Nanobody substitutions against a carboxypeptidase regulatory-like domain

The target is a carboxypeptidase regulatory-like domain-containing protein from Rhodospirillales.

Target sequence: MKRFFVFALFVLMFAAHHNPVAAQITMSRPLYEPSTRFVEKDFKWSAKKGTGVISGLATLRSPGGYIQTADGEEVTLIAKNAYTDEIVSKTREDGFFDEYLNVKKNPKYDKYRITQMADKKGGFRFENLPAGKWYIVTRVIWYTRDQTSQMHVNGGLLWGEISLSDGQVRDDIKLNSIIHMTK

Starting nanobody, numbered sequentially along the chain: EVQLQASGGGLVQAGGSLRLSCAASGSTDNIIIRAWYRQSPGKERELVAKSKDGSISYADSVKGRFTISNDAAKNTVDLQMNSLKPEDTAVYYCNAIKLLDDTESSAVSLVWGQGTQVTVSS

This is the structural model for those sequences.
């Protein structure tokens, strides 16, 4: 009944391989275990084939007004439901792309993740999608050096909620703010 | 831009106490999370204590023994460590998450302080 394995952070483990600081932090932190029950039925619609399209750009502005992109980062679609609502809410609260993706997920969660790599402009495209409500998640990161030559990891997680009608083409998605983060 | 430095480490016998301090300098506006981590030789860095918007959490291994506190006047986050055990031996690092707050950015910066050694002898 309560034999959830740690599937949490599978996405983080991939991201951590591209970010040495993130990898160190991710592997050492306690896992957050969602209180909402995983119900596979709430995901099954998202595994069907459709004709919908989700496409867009993932970028952030750094200080000085320069554009940073999600180049080389995974962009993930996952069904919106009560389980993923809790995960998204918890992850967005903290603004930590490394620490707050350390979520223990049900082992079947990764079966329903749909992923694409962002291109140099931060562009992404998902095709053959069924109608429904989707979460989209990625991150934009860049590094700077302080006056002591220590590296800083900058950026954050980008989340969007997309309602997709049957056969709809959403090519206007812009992931460009972590405004869900508290000030 | 923001620099953190942990201090206050040293050698102490089991059962003793130490107080660590994390001083912040540079651009310290908009820090939203302050935390203490530790790393023992051959192990991954682990969270010890975190403060976010007045909400405090601790690792289970240190609950009831360690206390995190903010000193806004000194711009420090302190870690009071009581009832120390040999297992608490590690390099302790402080960490901060800062909003990169301008009208064009909605991003954060993750910064690590240099560590301070704590050694607990039996």
């Amino acid at each position: 009944m309560k034999r959830f394995f740690v599937f949490a952070l599978f996405v983080l483990m991939f991201a951590a391989h591209h970010n040495p600081v993130a990898a160190q932090i991710t592997m050492s932190r306690p896992l957050y275990e969602p209180s909402t029950r995983f119900v596979e039925k709430d995901f099954k619609w998202s595994a069907k084939k459709g004709t919908g399209v989700i496409s867009g750009l993932a970028t952030l502005r750094s200080p000085g007004g320069y554009i940073q992109t999600a180049d080389g980062e995974e962009v993930t679609l996952i069904a919106k439901n009560a389980y993923t609502d809790e995960i998204v809410s918890k992850t967005r609260e903290d603004g930590f792309f490394d620490e707050y993706l350390n979520v223990k997920k049900n082992p079947k969660y990764d079966k329903y993740r749909i992923t694409q790599m962002a291109d140099k402009k931060g562009g992404f495209r998902f095709e053959n999608l069924p109608a429904g409500k989707w979460y989209i998640v990625t991150r934009v990161i860049w590094y700077t050096r302080d006056q002591t030559s220590q590296m800083h990891v900058n950026g954050g997680l980008l989340w969007g909620e997309i309602s997709l009608s049957d056969g709809q083409v959403r090519d206007d998605i812009k992931l460009n703010s972590i405004i869900h983060m508290t000030k | 831009e923001v620099q953190l430095q942990a201090s206050g480490g040293g050698l102490v016998q089991a059962g003793g106490s130490l107080r660590l301090s994390c001083a912040a300098s540079g651009s310290t506006d908009n820090i939203i999370i302050r935390a203490w981590y530790r790393q023992s030789p051959g192990k991954e860095r682990e969270l010890v204590a975190k403060s976010k918007d007045g909400s405090i959490s601790y690792a289970d291994s240190v609950k009831g023994r360690f206390t995190i506190s903010n000193d806004a006047a000194k711009n420090t986050v302190d870690l009071q460590m009581n009832s120390l055990k040999p297992e608490d031996t590690a390099v302790y690092y402080c960490n901060a998450i800062k909003l990169l707050d301008d009208t064009e950015s909605s991003a954060v910066s993750l910064v690590w302080g240099q560590g301070t050694q704590v050694t607990v002898s039996s």

All structures and binding effects here are computed, and none is measured.

Is Ile32Phe/Leu100Val/Val108His predicted to bind worse than the starting nanobody, the first parent sequence? In CDR1, Ile32 has no stable contact. In CDR3, Leu100 rests on the target's Pro63 and Trp142, and Val108 hydrogen-bonds to its Gly155, backbone to backbone.

Result: Yes, far worse. The mutant has no reliable docked position, so no single substitution can be blamed.

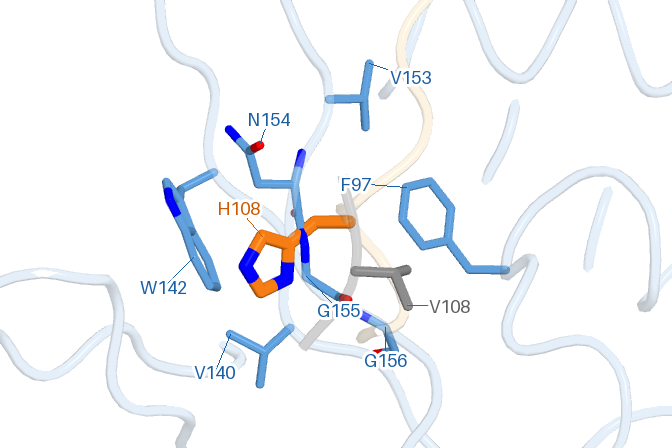
Val108His overlaid on the parent's pose near target Phe97 and Gly155, with the old side chain gray, the new one orange and target residues blue. Each close-up shows one of several predicted models, with close polar atoms joined by dashes; the description keeps to bonds found in a majority of the models.

What does Lys50Asn/Ser105Trp/Ala107Val/Ser109Gln do to predicted affinity? Lys50 in CDR2 grazes the target's Asp94. In CDR3, Ser105 has no lasting partner, Ala107 lies against target Trp142 and Gly155, and Ser109 hydrogen-bonds to target Asn154.

Result: Lowers it greatly, leaving no trustworthy pose. Enlarging several small CDR3 side chains together may crowd the interface.

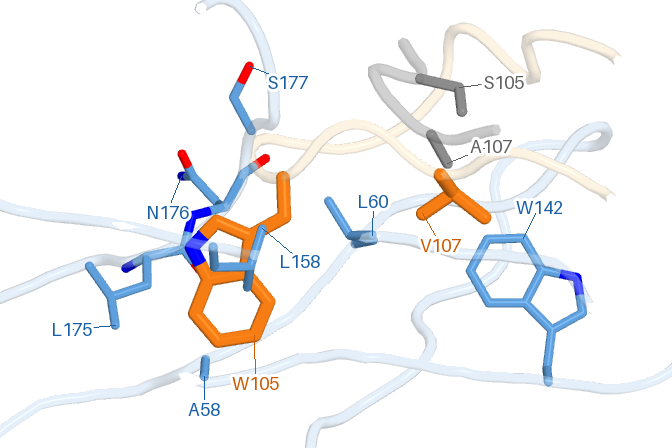
Ala107Val and Ser105Trp overlaid on the parent's pose near target Leu60, Trp142 and Asn176.

Would Lys52Tyr leave predicted binding unaffected? This CDR2 lysine hydrogen-bonds to the backbone of the target's helical Glu93.

Result: No, binding is predicted to rise, and this becomes the parent sequence. Tyr52 only brushes target Glu93, His180 and Met181. Elsewhere, the backbone of binder Val2 gains a hydrogen bond to target His152, while binder Trp112 leaves target Ile25. The local contacts do not explain the gain.

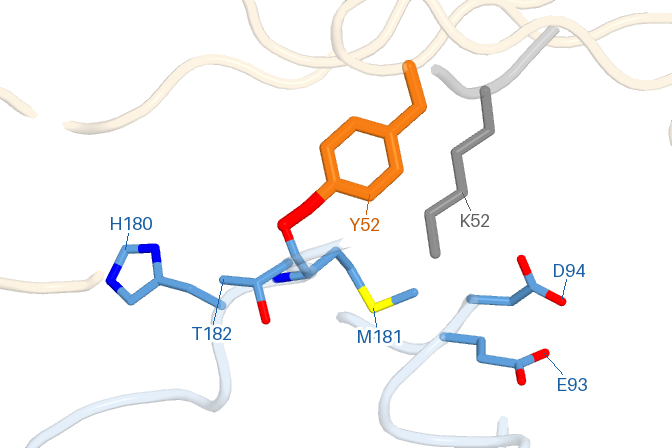
Lys52Tyr beside target Glu93, His180 and Met181.

Is Asn95Asp/Ser105His/Ser109Tyr expected to bind worse? Asn95, in CDR3, skims the target's Met27. Ser105 now hydrogen-bonds to the backbone of target Arg61, and Ser109 to target His152 and Asn154.

Result: Yes, much worse, with no dependable pose. Rings may be unable to reproduce the serines' close hydrogen bonds.

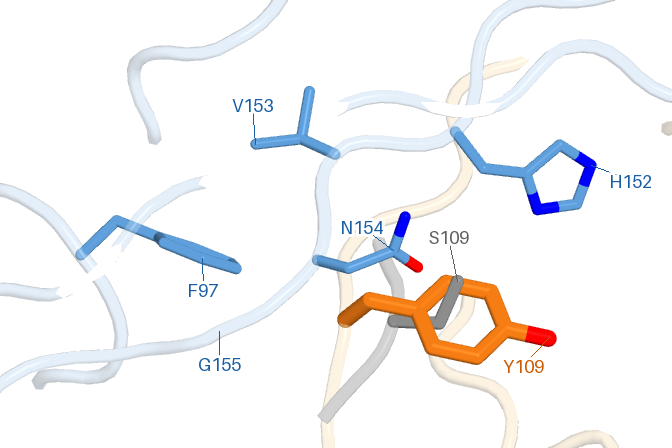
Ser109Tyr overlaid on the parent's pose near target His152 and Asn154.

How does Tyr52Lys/Asp102Ser/Ala107Val/Ser109Asn change predicted affinity? Tyr52 lightly meets the target's Glu93, His180 and Met181, and Asp102 in CDR3 its Pro63. Ala107 and Ser109 contact the target around Asn154 and Gly155.

Result: Lowers it sharply, and the docking becomes uncertain. The starting nanobody docks with Lys52, so suspicion falls on the CDR3 substitutions.

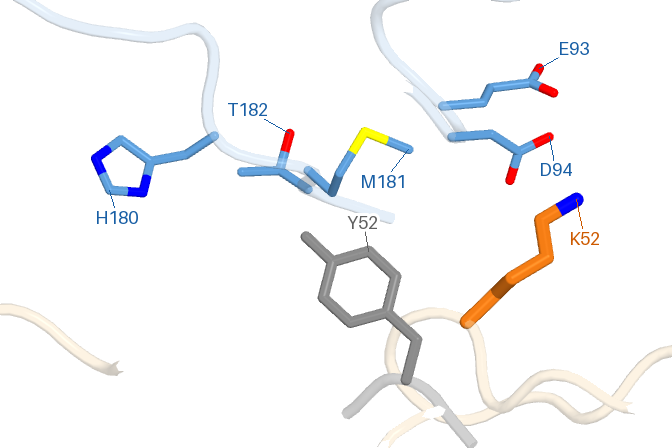
Tyr52Lys overlaid on the parent's pose near target Glu93 and Asp94.

Is it true that Tyr52Phe/Asp102Arg/Ala107Gly/Ser109Arg leaves predicted binding unchanged? The same positions are involved: Tyr52 and Asp102 touch lightly, Ala107 sits on the target's Trp142 and Gly155, and Ser109 bonds to its His152 and Asn154.

Result: No, predicted binding drops steeply, without a credible pose. Glycine may loosen the loop and arginine may be too long at 109, though neither is tested alone.

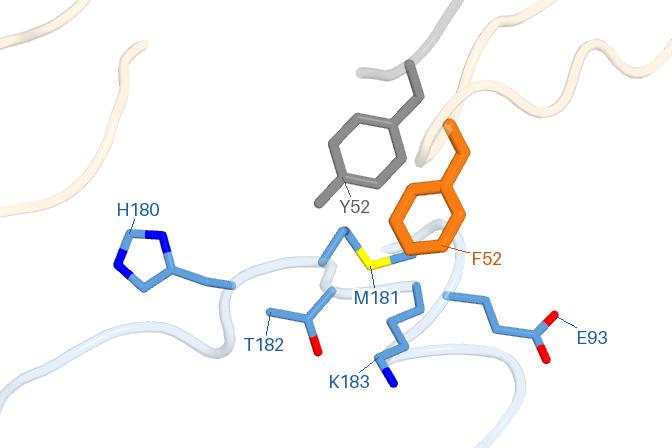
Tyr52Phe overlaid on the parent's pose near target Glu93, His180 and Met181.

Will Tyr52Leu/Glu104Trp/Ser106Glu/Ala107Val bind worse in the model? Tyr52 is at the fringe of the interface, CDR3's Glu104 and Ser106 just reach the target's Arg61 and Ile178 respectively, and Ala107 lies against its Trp142 and Gly155.

Result: Yes, far worse, and no placement is convincing. Val107 recurs among mutants that lose the pose, but always with other substitutions.

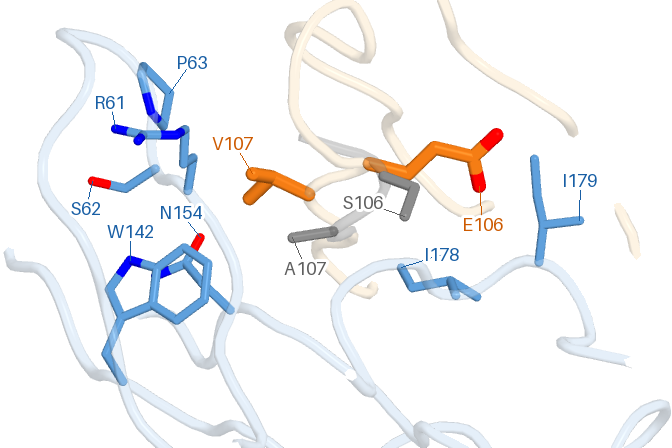
Ala107Val and Ser106Glu with target Arg61, Trp142 and Ile178.

What happens to predicted affinity with Ile33Val/Asn95Lys/Asp102Tyr? Ile33 in CDR1 leans on the target's Phe96, while Asn95 and Asp102 graze its Met27 and Pro63 respectively.

Result: It stays about the same, and the parent sequence is kept. Val33 loses the Phe96 contact, Tyr102 lies against target Arg61, and Lys95 forms a salt bridge with target Glu99, to which binder Tyr37 also hydrogen-bonds. Gains and losses may cancel.

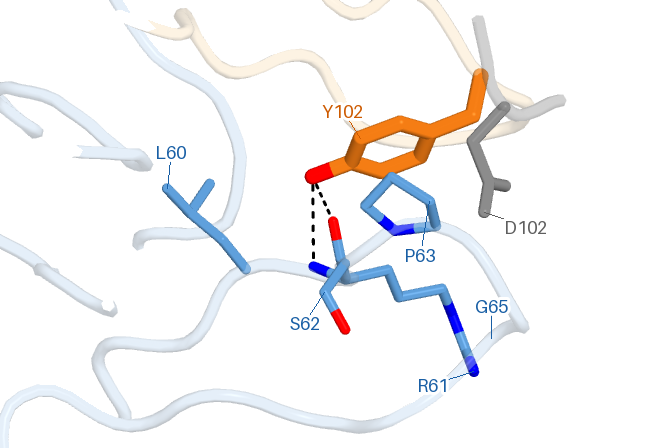
Asp102Tyr beside target Arg61, Ser62 and Pro63.

Would Ser105Glu/Ser106Leu/Val108Thr/Ser109Phe leave modelled binding unaffected? Ser105 bonds to the target's Arg61 backbone, Ser106 skims its Ile178, and Ser109 bonds to its His152 and Asn154. Val108 nestles against target Phe96 and Phe97 while pairing with the Gly155 backbone.

Result: No, predicted binding falls heavily and the pose is unresolved. Plausibly, threonine's hydroxyl suits the aromatic patch poorly, and Phe109 lacks the hydroxyl that bonded to the target.

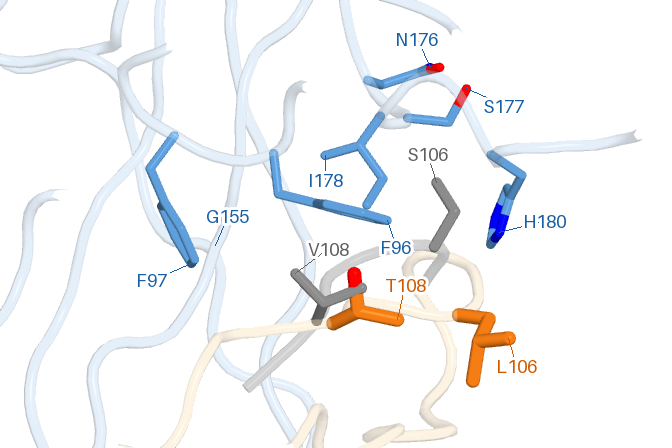
Val108Thr and Ser106Leu overlaid on the parent's pose near target Phe96, Phe97 and Ile178.

Is Asp102Val/Ser106Tyr/Leu110Met predicted to bind worse? Asp102 and Ser106 only brush the target's Pro63 and Ile178. Leu110, in CDR3, touches target Met27 and Phe97 and pairs with the Val153 backbone.

Result: No, better, and all three substitutions enter the parent sequence. Val102 settles against target Arg61, Ser62 and Pro63, and the Tyr106 backbone hydrogen-bonds to target Ser177 and Ile178. Met110 keeps the backbone pairing and lies against target Phe97 and Val153. Turning marginal contacts into close ones probably helps, though the credit cannot be divided.

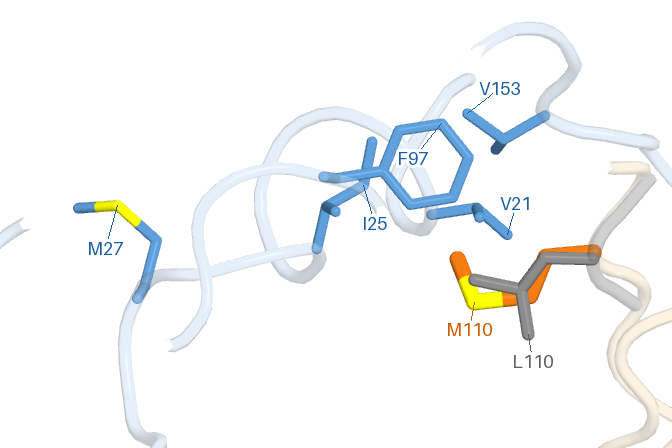
Leu110Met among target Met27, Phe97 and Val153.

What does Ser105Gln do to predicted affinity? Ser105 lies against the target's Arg61 and makes hydrogen bonds to the backbone at target Arg61 and Asn176.

Result: Leaves it essentially unchanged, so the parent sequence stands. Gln105 gives up those bonds and rests against Asn176, suggesting that they are dispensable here.

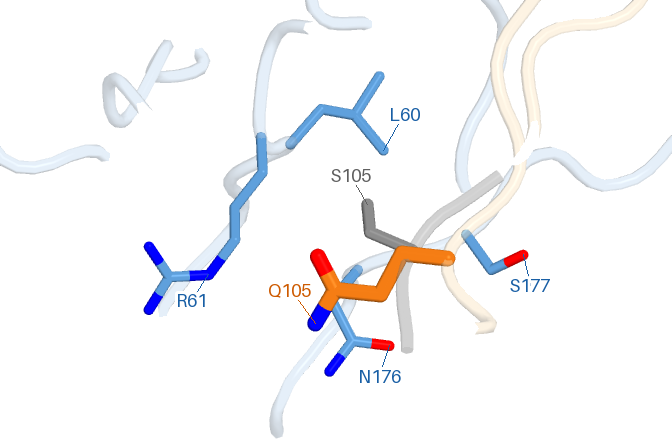
Ser105Gln near target Arg61 and Asn176.

Is it true that Tyr52Lys/Val102Ser/Tyr106Leu/Met110Leu leaves predicted binding unaffected? Tyr52 now bonds to the target's Glu93 backbone, Val102 covers its Arg61 to Pro63, Tyr106 bonds to its Ser177 and Ile178, and Met110 touches its Phe97 and Val153.

Result: No, predicted binding drops. Lys52 keeps the bond and adds a salt bridge to target Asp94, and Leu106 keeps its backbone bonds. However, Ser102 has no stable contact, and Leu110 holds Val153 only through the backbone. The lost nonpolar packing probably outweighs the new charge pair.

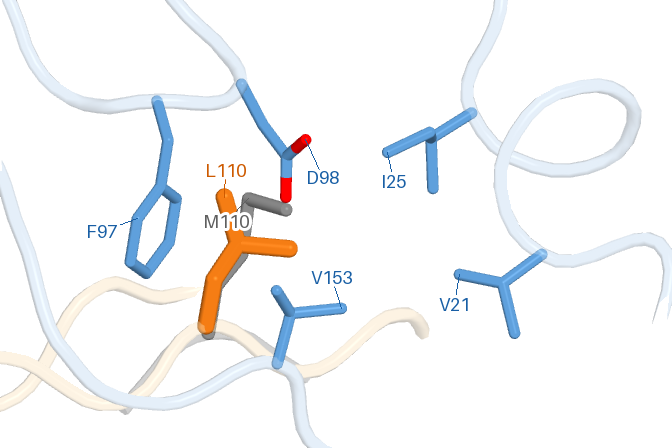
Met110Leu near target Phe97 and Val153.

Is Asp53Thr/Ser55Asp/Thr103Asp/Ser105Gln expected to bind worse? Asp53 and Ser55 in CDR2 have no steady partners. In CDR3, Thr103 grazes the target's Arg61, and Ser105 bonds to the backbone at target Arg61 and Asn176.

Result: No, better, making this the parent sequence. Asp103 forms a salt bridge with Arg61, and Gln105 lies against Arg61 and Asn176, although binder Val102 leaves target Ser62 and Pro63. Since Ser105Gln alone is neutral and the CDR2 residues still make no stable contact, the salt bridge is the likeliest cause.

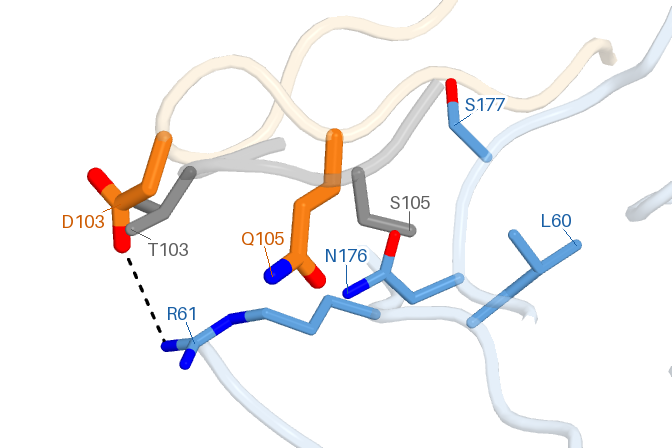
Ser105Gln and Thr103Asp near target Arg61 and Asn176.

How does Ser109Tyr affect predicted affinity? The serine hydrogen-bonds to His152 and Asn154 on a strand of the target.

Result: Lowers it greatly. Tyr109 merely leans on Asn154, and the nanobody shifts. Its Glu1 and Val2 lose their hold around target Thr144 and His152, while CDR3 picks up contacts with target Ile179 and Trp142. This isolated substitution suggests that the site needs serine's small size and hydroxyl, consistent with every earlier replacement there.

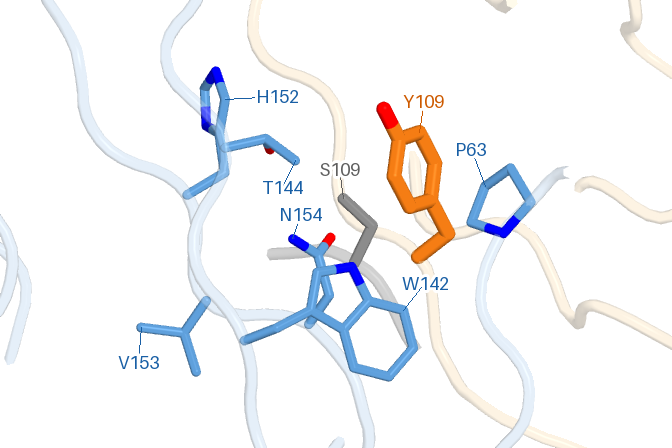
Ser109Tyr near target His152, Val153 and Asn154.

Would Ile56Thr/Ala107Val/Met110Leu leave computed binding unaffected? Ile56 in CDR2 has no lasting contact, Ala107 sits on the target's Gly155, and Met110 on its Phe97 and Val153.

Result: No, predicted binding drops. Thr56 also finds no partner. Val107 reaches target Leu60 and Trp142 besides Gly155, but Leu110 again loses packing against Val153. Target Pro63 exchanges binder Leu100 for Val102, binder Gln105 bonds to the target's Asn176 backbone, and binder Glu1 loses its bond to target Thr144. Crowding at 107 or a poorer fit at 110 could be responsible.

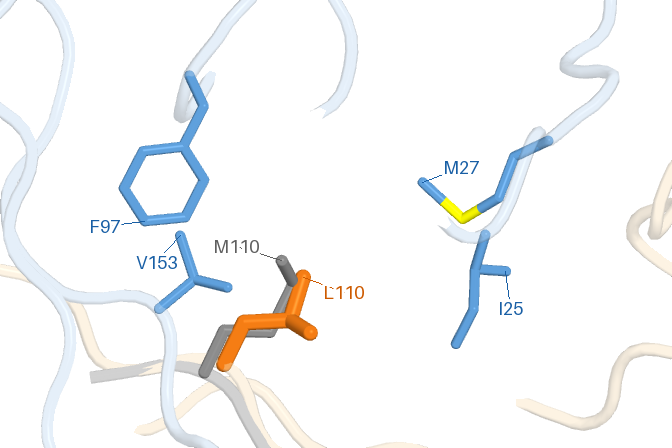
Met110Leu beside target Met27, Phe97 and Val153.

Is Tyr106Leu predicted to bind worse? Tyr106 rests on the target's Ile178, and its backbone hydrogen-bonds to that residue and Ser177.

Result: No, about equally, and tyrosine stays. Leu106 preserves these contacts, though binder Leu99 loses touch with target Met181. Backbone bonding and nonpolar bulk seem to matter more than the ring.

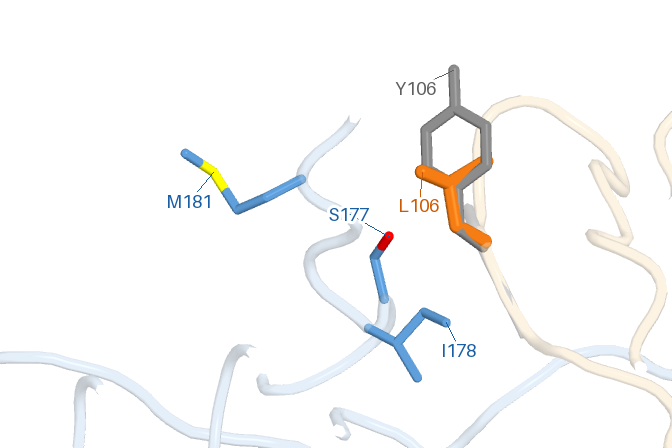
Tyr106Leu near target Ser177, Ile178 and Met181.

What does Ile97Arg/Gln105Asp/Tyr106Asp do to predicted affinity? In CDR3, Ile97 touches the target's Phe96, Gln105 its Arg61 and Asn176, and Tyr106 holds its Ser177 and Ile178.

Result: Lowers it. Arg97 keeps the Phe96 contact and forms salt bridges with target Asp98 and Glu99. Yet Asp105 only skims target Ser177, Asp106 loses the backbone bonds and just reaches target Leu60 and Ile178, and binder Leu99 leaves target Met181. Short, charged side chains probably anchor this stretch poorly.

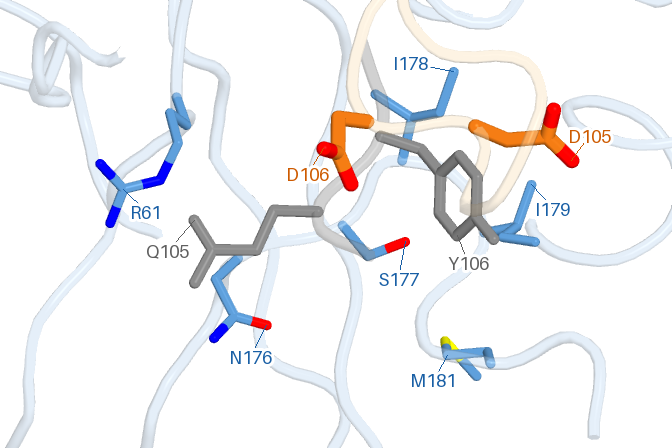
Tyr106Asp and Gln105Asp near target Arg61, Ser177 and Ile178.

The best design overall carries Lys52Tyr/Asp53Thr/Ser55Asp/Asp102Val/Thr103Asp/Ser105Gln/Ser106Tyr/Leu110Met. It has a confidently modelled interface and is predicted to bind far better than the starting nanobody.

Final sequence: EVQLQASGGGLVQAGGSLRLSCAASGSTDNIIIRAWYRQSPGKERELVAKSYTGDISYADSVKGRFTISNDAAKNTVDLQMNSLKPEDTAVYYCNAIKLLDVDEQYAVSMVWGQGTQVTVSS

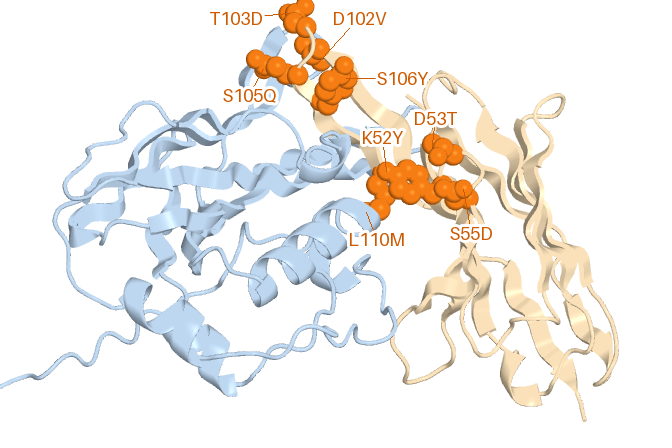
The whole final complex, with the target pale blue, the binder pale orange and side chains that differ from the start as orange spheres.

What does this target want from a binder? The predictions favor a CDR3 whose backbone pairs with target Ile178, Gly155 and Val153 through binder positions 106, 108 and 110. Along that stretch they favor tyrosine or leucine at 106, small alanine at 107, serine at 109 for target His152 and Asn154, and nonpolar Val108 and Met110 against target Phe97. Binder Ile32, Ile33 and Ile97 cover target Phe96, while Val102 and an acidic residue at 103 suit target Arg61. Tyrosine is preferred to lysine at 52 for unclear reasons, and 105 accepts serine or glutamine.

The predictions argue most firmly against bulk at 109 and, on evidence from combined substitutions only, against changing Ala107 or Val108, returning to leucine at 110, or putting an acid at 106. They also disfavor gaining salt bridges at the expense of close packing and backbone hydrogen bonds.